Side-chain recognition between a minibinder and a sulfurtransferase

The target was a sulfurtransferase, or one domain of it, with this sequence: MNNNNKIYQKIEKDSEGYLKKTEDWNTEIAKIIAQKENINLRSDHWKIIIFIRNFYLQFKLTPSMRMLIKSIKYKMNHSEINSIYLFKLFPKGPARQASKIAGIPRPNKCL

The starting design was a minibinder of 78 residues: SKMSRGEIIVAAAALIPRLKVKKKKVTKIYKALMQERKDNPNGPNADKVQEAIEEVAIKLVKAQGGIDRAKETIKKLQ

A model of the two together, with the target as the first chain:
């Protein structure tokens, strides 16, 4: 068990594994959460994770799937972002998994 | 049409203040909606207020994305 795993064990989480304090988040904590979600974080994952985290910090909103798709298209200027793309990155529900890994609150409608 | 490096920089630079004005106006609406939600979280308009917050947040992301792309264009072509 490395030092980041020891830090993660002490961080407050809800019963579903969402961080209770978004301030406890860093990229090493995100990697640990992703591993527990069976996701190997690649460049495209990080783009989504950093985007959704910045969205929450700015707006105090965890985006729904619809908001995520629309918002990322404007930010990344990529027309290829759709639900199929997001489910390839986050197979168990992009809004749910990306929010958990980004250390932000559970979305109201988890996809 | 043949646009020089300098002309592209000027066009991008001109776009930034227009988008910042739009962002400022939409930010005021966003803050008012967030205050309304805070003051009346279970009021009769709570669902409509939440819907408006979400739409305004998307408009803010669009405006910021335009600003960021214009700044990136200027940086790349300097």
């Amino acid at each position: 068990m490395n030092n980041n795993n020891k830090i993660y064990q002490k961080i407050e989480k809800d019963s579903e594994g969402y961080l209770k304090k978004t301030e406890d988040w860093n990229t090493e904590i995100a990697k640990i959460i992703a591993q527990k979600e069976n996701i190997n974080l690649r460049s495209d994952h990080w783009k989504i994770i950093i985007f959704i985290r910045n969205f929450y910090l700015q707006f105090k909103l965890t985006p729904s799937m619809r908001m995520l798709i629309k918002s990322i298209k404007y930010k990344m200027n990529h027309s290829e972002i759709n639900s199929i793309y997001l489910f390839k990155l986050f197979p168990k529900g992009p809004a749910r998994q990306a929010s958990k890994i980004a250390g932000i609150p559970r979305p109201n409608k988890c996809l | 049409s043949k646009m020089s490096r300098g002309e592209i920089i000027v066009a991008a630079a001109a776009l930034i203040p227009r988008l910042k004005v739009k962002k400022k106006k939409v930010t005021k609406i966003y803050k008012a909606l967030m205050q309304e939600r805070k003051d009346n979280p279970n009021g009769p308009n709570a669902d409509k207020v939440q819907e408006a917050i979400e739409e305004v947040a998307i408009k803010l992301v669009k405006a910021q994305g335009g600003i960021d792309r214009a700044k990136e264009t200027i940086k790349k072509l300097q």

The site was largely helical. It combined the target's aromatic and aliphatic residues Phe55, Phe59, Leu61, Met67 and Tyr74 with the basic residues Arg66, Lys70 and Lys75. The binder laid its second helix across this surface, while its first helix contributed Tyr30. All structures and outcomes described here were computed, and none was measured in an experiment. Each variant carried one substitution and was compared with the template, meaning the best design up to that point.

Serine in place of the binder's Arg69 gave a poorer predicted binder than the starting design. From the second helix, the arginine had hydrogen-bonded to the backbone of target Tyr74 and rested against Asn77. Serine was probably too short to do the same, and the variant could not be placed on the target with confidence.

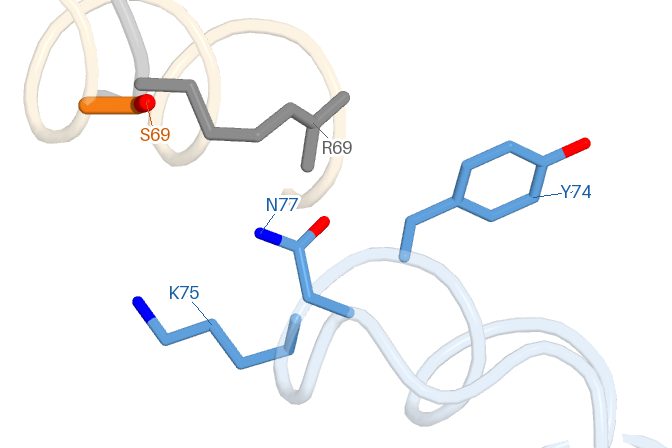
Serine (orange) in place of Arg69 (gray), with target residues Tyr74, Lys75 and Asn77 in blue. Throughout, dashed lines are the polar contacts of just the one model drawn; some don't hold up in repeat predictions, and the text doesn't count them.

Methionine in place of Arg69 also came out behind in the prediction, and its binding mode was uncertain. Methionine has much of arginine's length but no side-chain donor for a backbone carbonyl, which suggested that reach alone was insufficient.

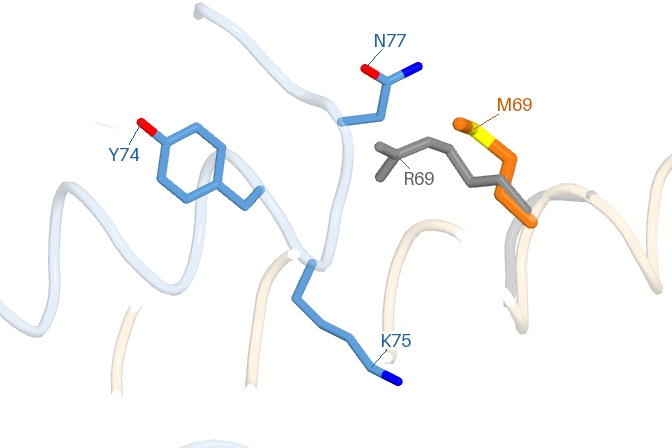
Methionine in place of Arg69, laid onto the template's pose beside target Tyr74, Lys75 and Asn77.

With valine in place of Glu54, in the second helix, the variant was about level with the template by the score. Valine lay against target Met67 as glutamate had, so that contact apparently needed no charge. Elsewhere, binder Glu55 gained a salt bridge to target Lys70, and binder Ala57 met Phe55. These gains may have been offset as the binder's Val61, Asp68 and Arg69 lost, respectively, a contact with Ser71, a salt bridge to Lys75 and the hydrogen bond to Tyr74. Glu54 was retained.

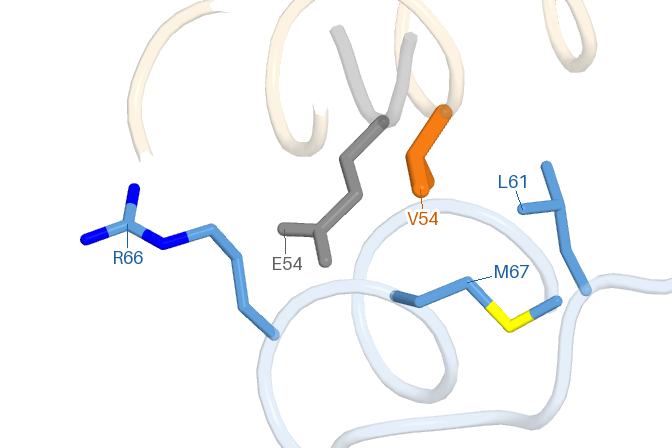
Valine in place of Glu54, with target Leu61, Arg66 and Met67.

Leucine in place of Ile58 was superior by the score. The isoleucine, on the second helix, had nestled among target Met67, Lys70 and Tyr74. Leucine kept these partners and also reached Ser71. The two side chains are isomers, but leucine branches farther from the backbone and is more readily accommodated in a helix, and either property could have helped. This variant became the template.

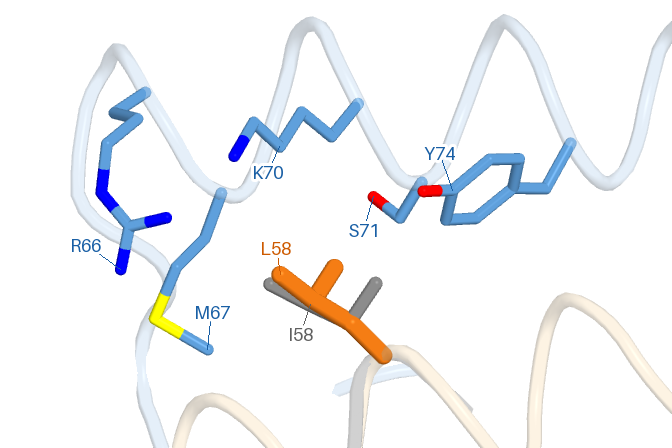
Leucine in place of Ile58, with target Arg66, Met67, Lys70, Ser71 and Tyr74.

Alanine in place of the new Leu58 fell far behind in the prediction. No reliable complex emerged, presumably because a methyl group could not fill the space that leucine had occupied between target Met67, Lys70, Ser71 and Tyr74.

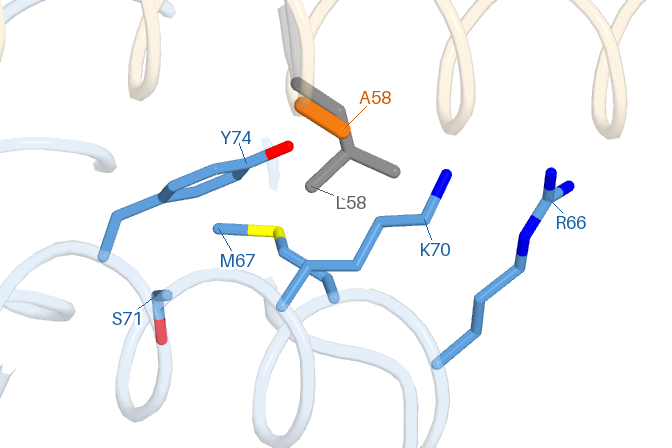
Alanine in place of Leu58, with target Arg66, Met67, Lys70, Ser71 and Tyr74.

Glutamine in place of Arg69 was inferior to the template by the score. The hydrogen bond to the backbone of target Tyr74 disappeared, and glutamine formed no persistent contact of its own. The binder's Glu55 gained a salt bridge to Lys70, its Ala57 touched Phe55, and its Val61 exchanged Ser71 for Phe51, evidently without making up the loss. Together with serine and methionine, this result implied that the position depended on arginine's combination of length and a charged, hydrogen-donating tip.

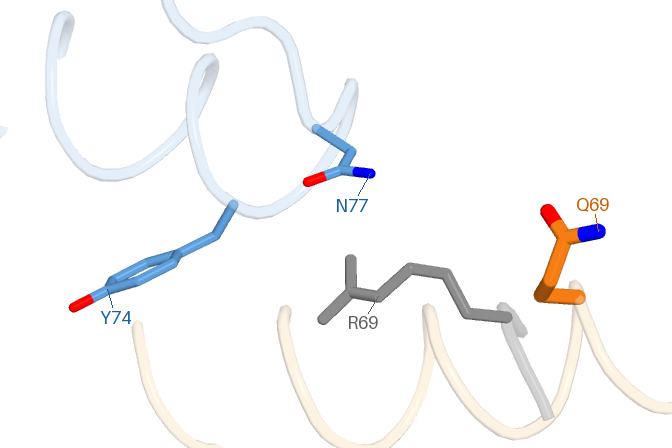
Glutamine in place of Arg69, with target Tyr74 and Asn77.

Phenylalanine in place of Tyr30, in the first helix, produced a better predicted binder. Tyrosine had leaned on target Phe59 and hydrogen-bonded to its backbone, whereas phenylalanine kept only the nonpolar contact. The contacts alone did not explain the improvement. One possibility was that the hydrogen bond had not repaid the cost of removing water from the hydroxyl group. Phe30 joined Leu58 in the template.

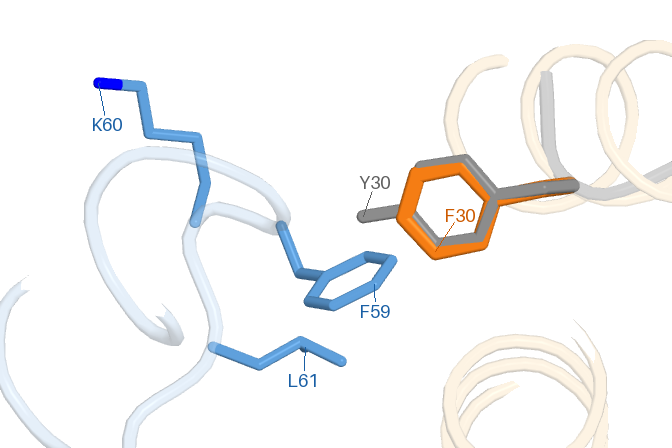
Phenylalanine in place of Tyr30, with target Phe59, Lys60 and Leu61.

Glutamate in place of Gln64, in the second helix, came out ahead in the prediction. Glutamine had only grazed target Lys75. Glutamate formed a salt bridge with that lysine and a hydrogen bond with target Gln58, and the binder's Val61 also came into contact with Lys75. Since the substitution hardly changed the size of the side chain, the likely benefit was a negative charge beside a basic part of the site. Glu64 was carried forward.

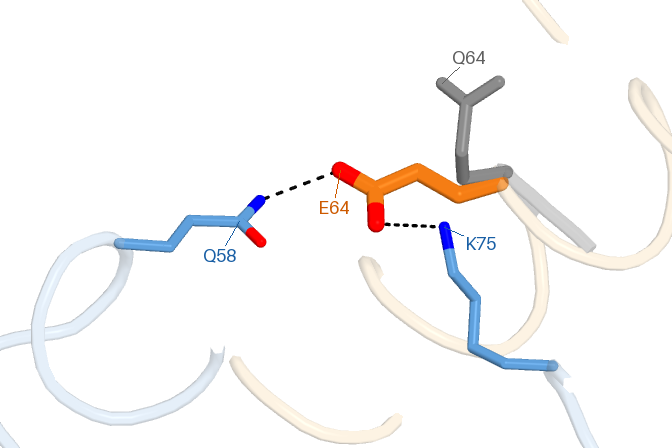
Glutamate in place of Gln64, with target Gln58 and Lys75.

Tryptophan in place of the neighboring Gly65 was far inferior by the score. Glycine had made only glancing contact with target Tyr74 and Lys75. The indole ring pressed against both and against Phe51, but the binder shifted on the target. Its Glu54 left Met67 and its Val61 left Ser71 and Tyr74, although Glu55 gained a salt bridge to Lys70 and Ala57 reached Phe55. The large ring seemed to have made its contacts at the expense of the fit of the whole helix.

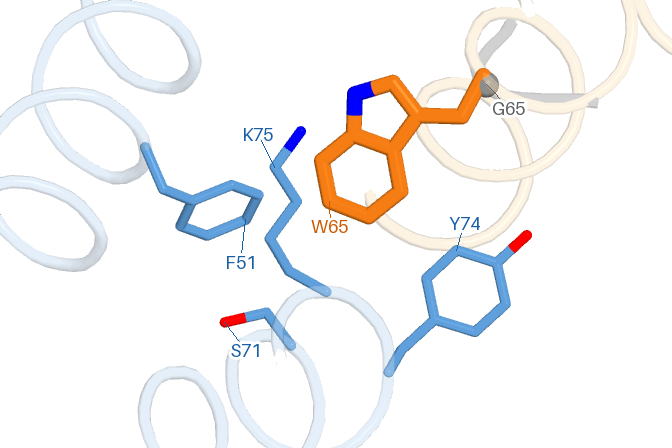
Tryptophan in place of Gly65, with the template laid onto the variant's pose, beside target Phe51, Ser71, Tyr74 and Lys75.

Tryptophan in place of Ala57 made a much poorer predicted binder. The alanine had sat on the second helix directly against target Phe59, and the variant had no well-defined position on the target. There was probably too little room for a ring where the methyl group had been.

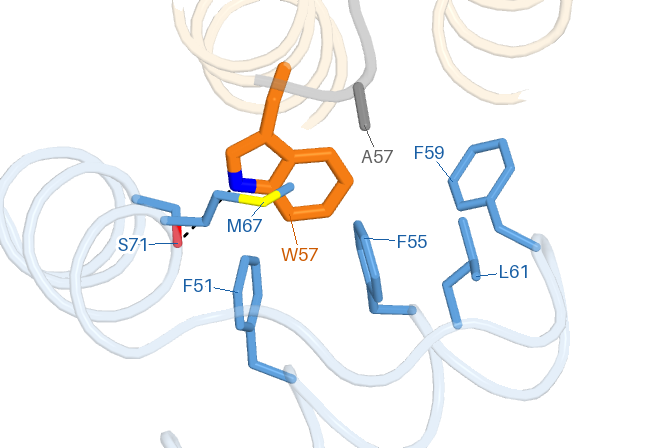
Tryptophan in place of Ala57, with target Phe51, Phe55, Phe59, Leu61, Met67 and Ser71.

Asparagine in place of Ala57 likewise finished far behind in the prediction, without a dependable binding geometry. Even this modest enlargement may have crowded target Phe59, and it would have brought a polar amide into nonpolar surroundings.

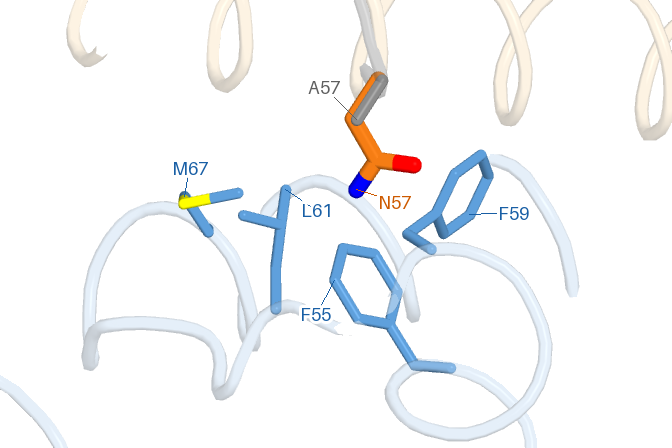
Asparagine in place of Ala57, laid onto the template's pose beside target Phe55, Phe59, Leu61 and Met67.

Isoleucine in place of Leu60, in the second helix, proved superior by the score. Both side chains lay against target Phe59, and no contact was gained or lost elsewhere, so the cause was not evident. The different branching may have matched the aromatic ring more closely. Ile60 entered the template alongside Phe30, Leu58 and Glu64.

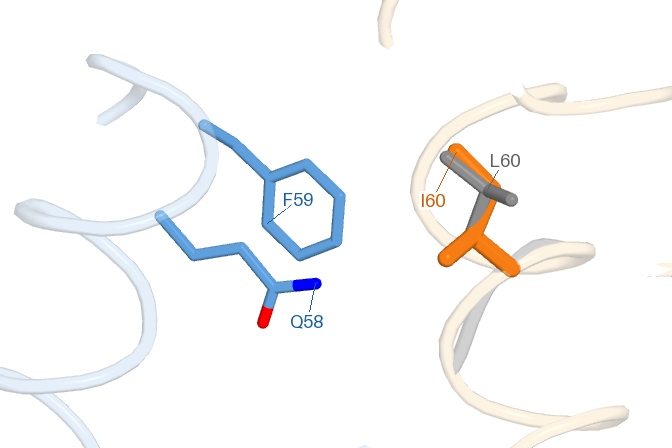
Isoleucine in place of Leu60, with target Gln58 and Phe59.

Isoleucine in place of Glu54 yielded a far poorer predicted binder. Glutamate had rested on target Met67, while the variant could not be reliably positioned. Loss of charge or branching near the backbone was not a sufficient explanation, because valine shares both features and had been neutral. Isoleucine's extra carbon, or the intervening changes to the template, might have made the difference.

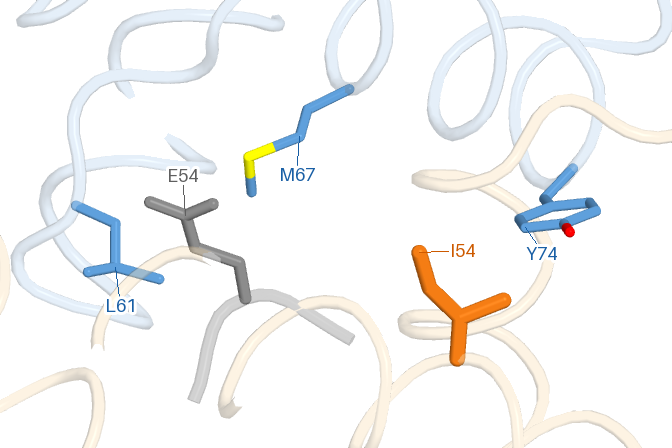
Isoleucine in place of Glu54, laid onto the template's pose beside target Leu61, Met67 and Tyr74.

With tryptophan in place of Leu58, the design came out far behind in the prediction. In this template leucine lay against target Met67 and Lys70, and its replacement left the arrangement of the complex in doubt. As alanine had also fared badly, the space appeared to suit an aliphatic side chain of intermediate size.

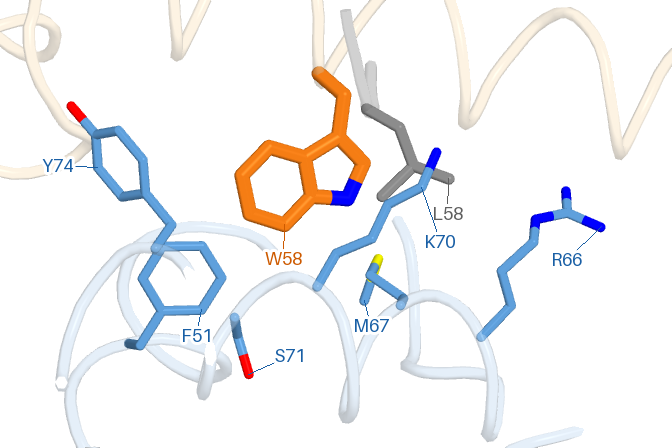
Tryptophan in place of Leu58, with target Phe51, Arg66, Met67, Lys70, Ser71 and Tyr74.

Isoleucine in place of Ala57 was inferior by the score, and by a wide margin. Alanine's contact with target Phe59 gave way to an uncertain interface. Aromatic, polar and aliphatic replacements had all been costly here, which pointed to size as the common difficulty.

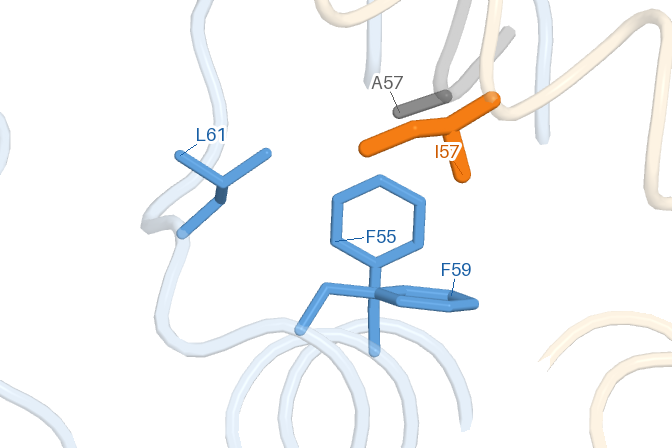
Isoleucine in place of Ala57, with target Phe55, Phe59 and Leu61.

Aspartate in place of Phe30 resulted in a much poorer predicted binder, with no trustworthy placement on the target. Both tyrosine and phenylalanine had offered a ring to target Phe59. A short, charged side chain presumably could not cover that surface and would have been costly to bury against it.

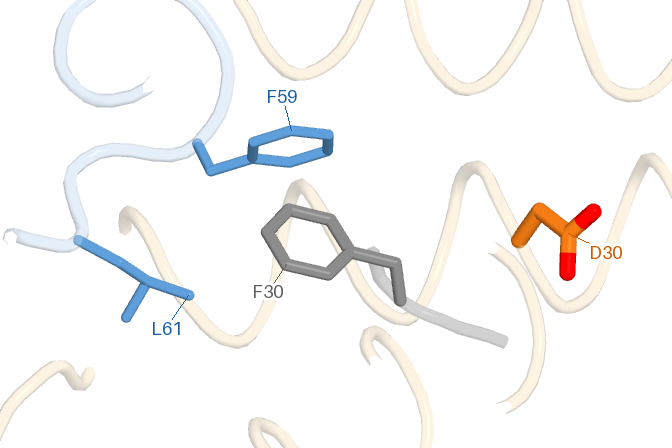
Aspartate in place of Phe30, laid onto the template's pose beside target Phe59 and Leu61.

The best design of the series carried phenylalanine in place of Tyr30, leucine in place of Ile58, isoleucine in place of Leu60 and glutamate in place of Gln64. It was far superior to the starting design by the score, and its interface was predicted with confidence. Its sequence was: SKMSRGEIIVAAAALIPRLKVKKKKVTKIFKALMQERKDNPNGPNADKVQEAIEEVALKIVKAEGGIDRAKETIKKLQ

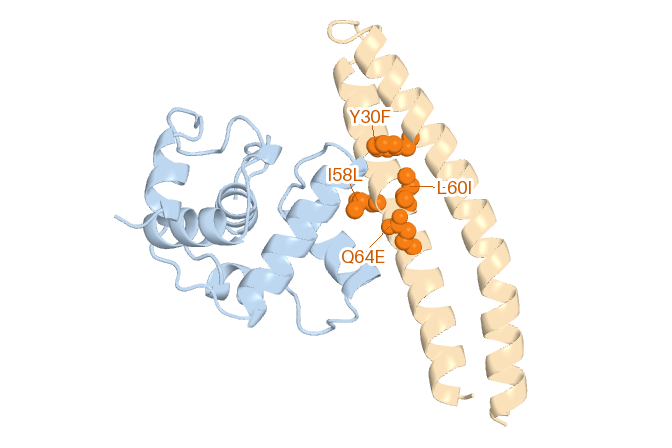
The whole final complex, with the target in pale blue, the binder in pale orange, and the substituted side chains Phe30, Leu58, Ile60 and Glu64 as orange spheres.

For this target, the predictions favored a closely fitted nonpolar center with polar contacts around it. Target Phe59 was best served by phenylalanine at binder position 30, isoleucine at 60 and a small alanine at 57, while target Met67 and Lys70 were best matched by leucine at 58. The preferred polar residues were glutamate at 64, facing target Gln58 and Lys75, and arginine at 69, reaching the backbone of Tyr74. The final interface also included binder Val61 against target Phe55, Phe59, Ser71, Tyr74 and Lys75, and the binder's Ile53, Glu55 and Lys62 against Leu61, Arg66 and Tyr74, respectively, although none of these binder positions was varied.

The predictions disfavored enlarging Ala57, placing tryptophan at 58 or 65, trimming Leu58 to alanine, putting aspartate at 30, and exchanging Arg69 for a shorter or uncharged side chain. At position 54 they accepted glutamate and, in the starting design, valine, but went strongly against isoleucine. Overall, they favored small adjustments of shape and charge that kept side-chain volume nearly constant.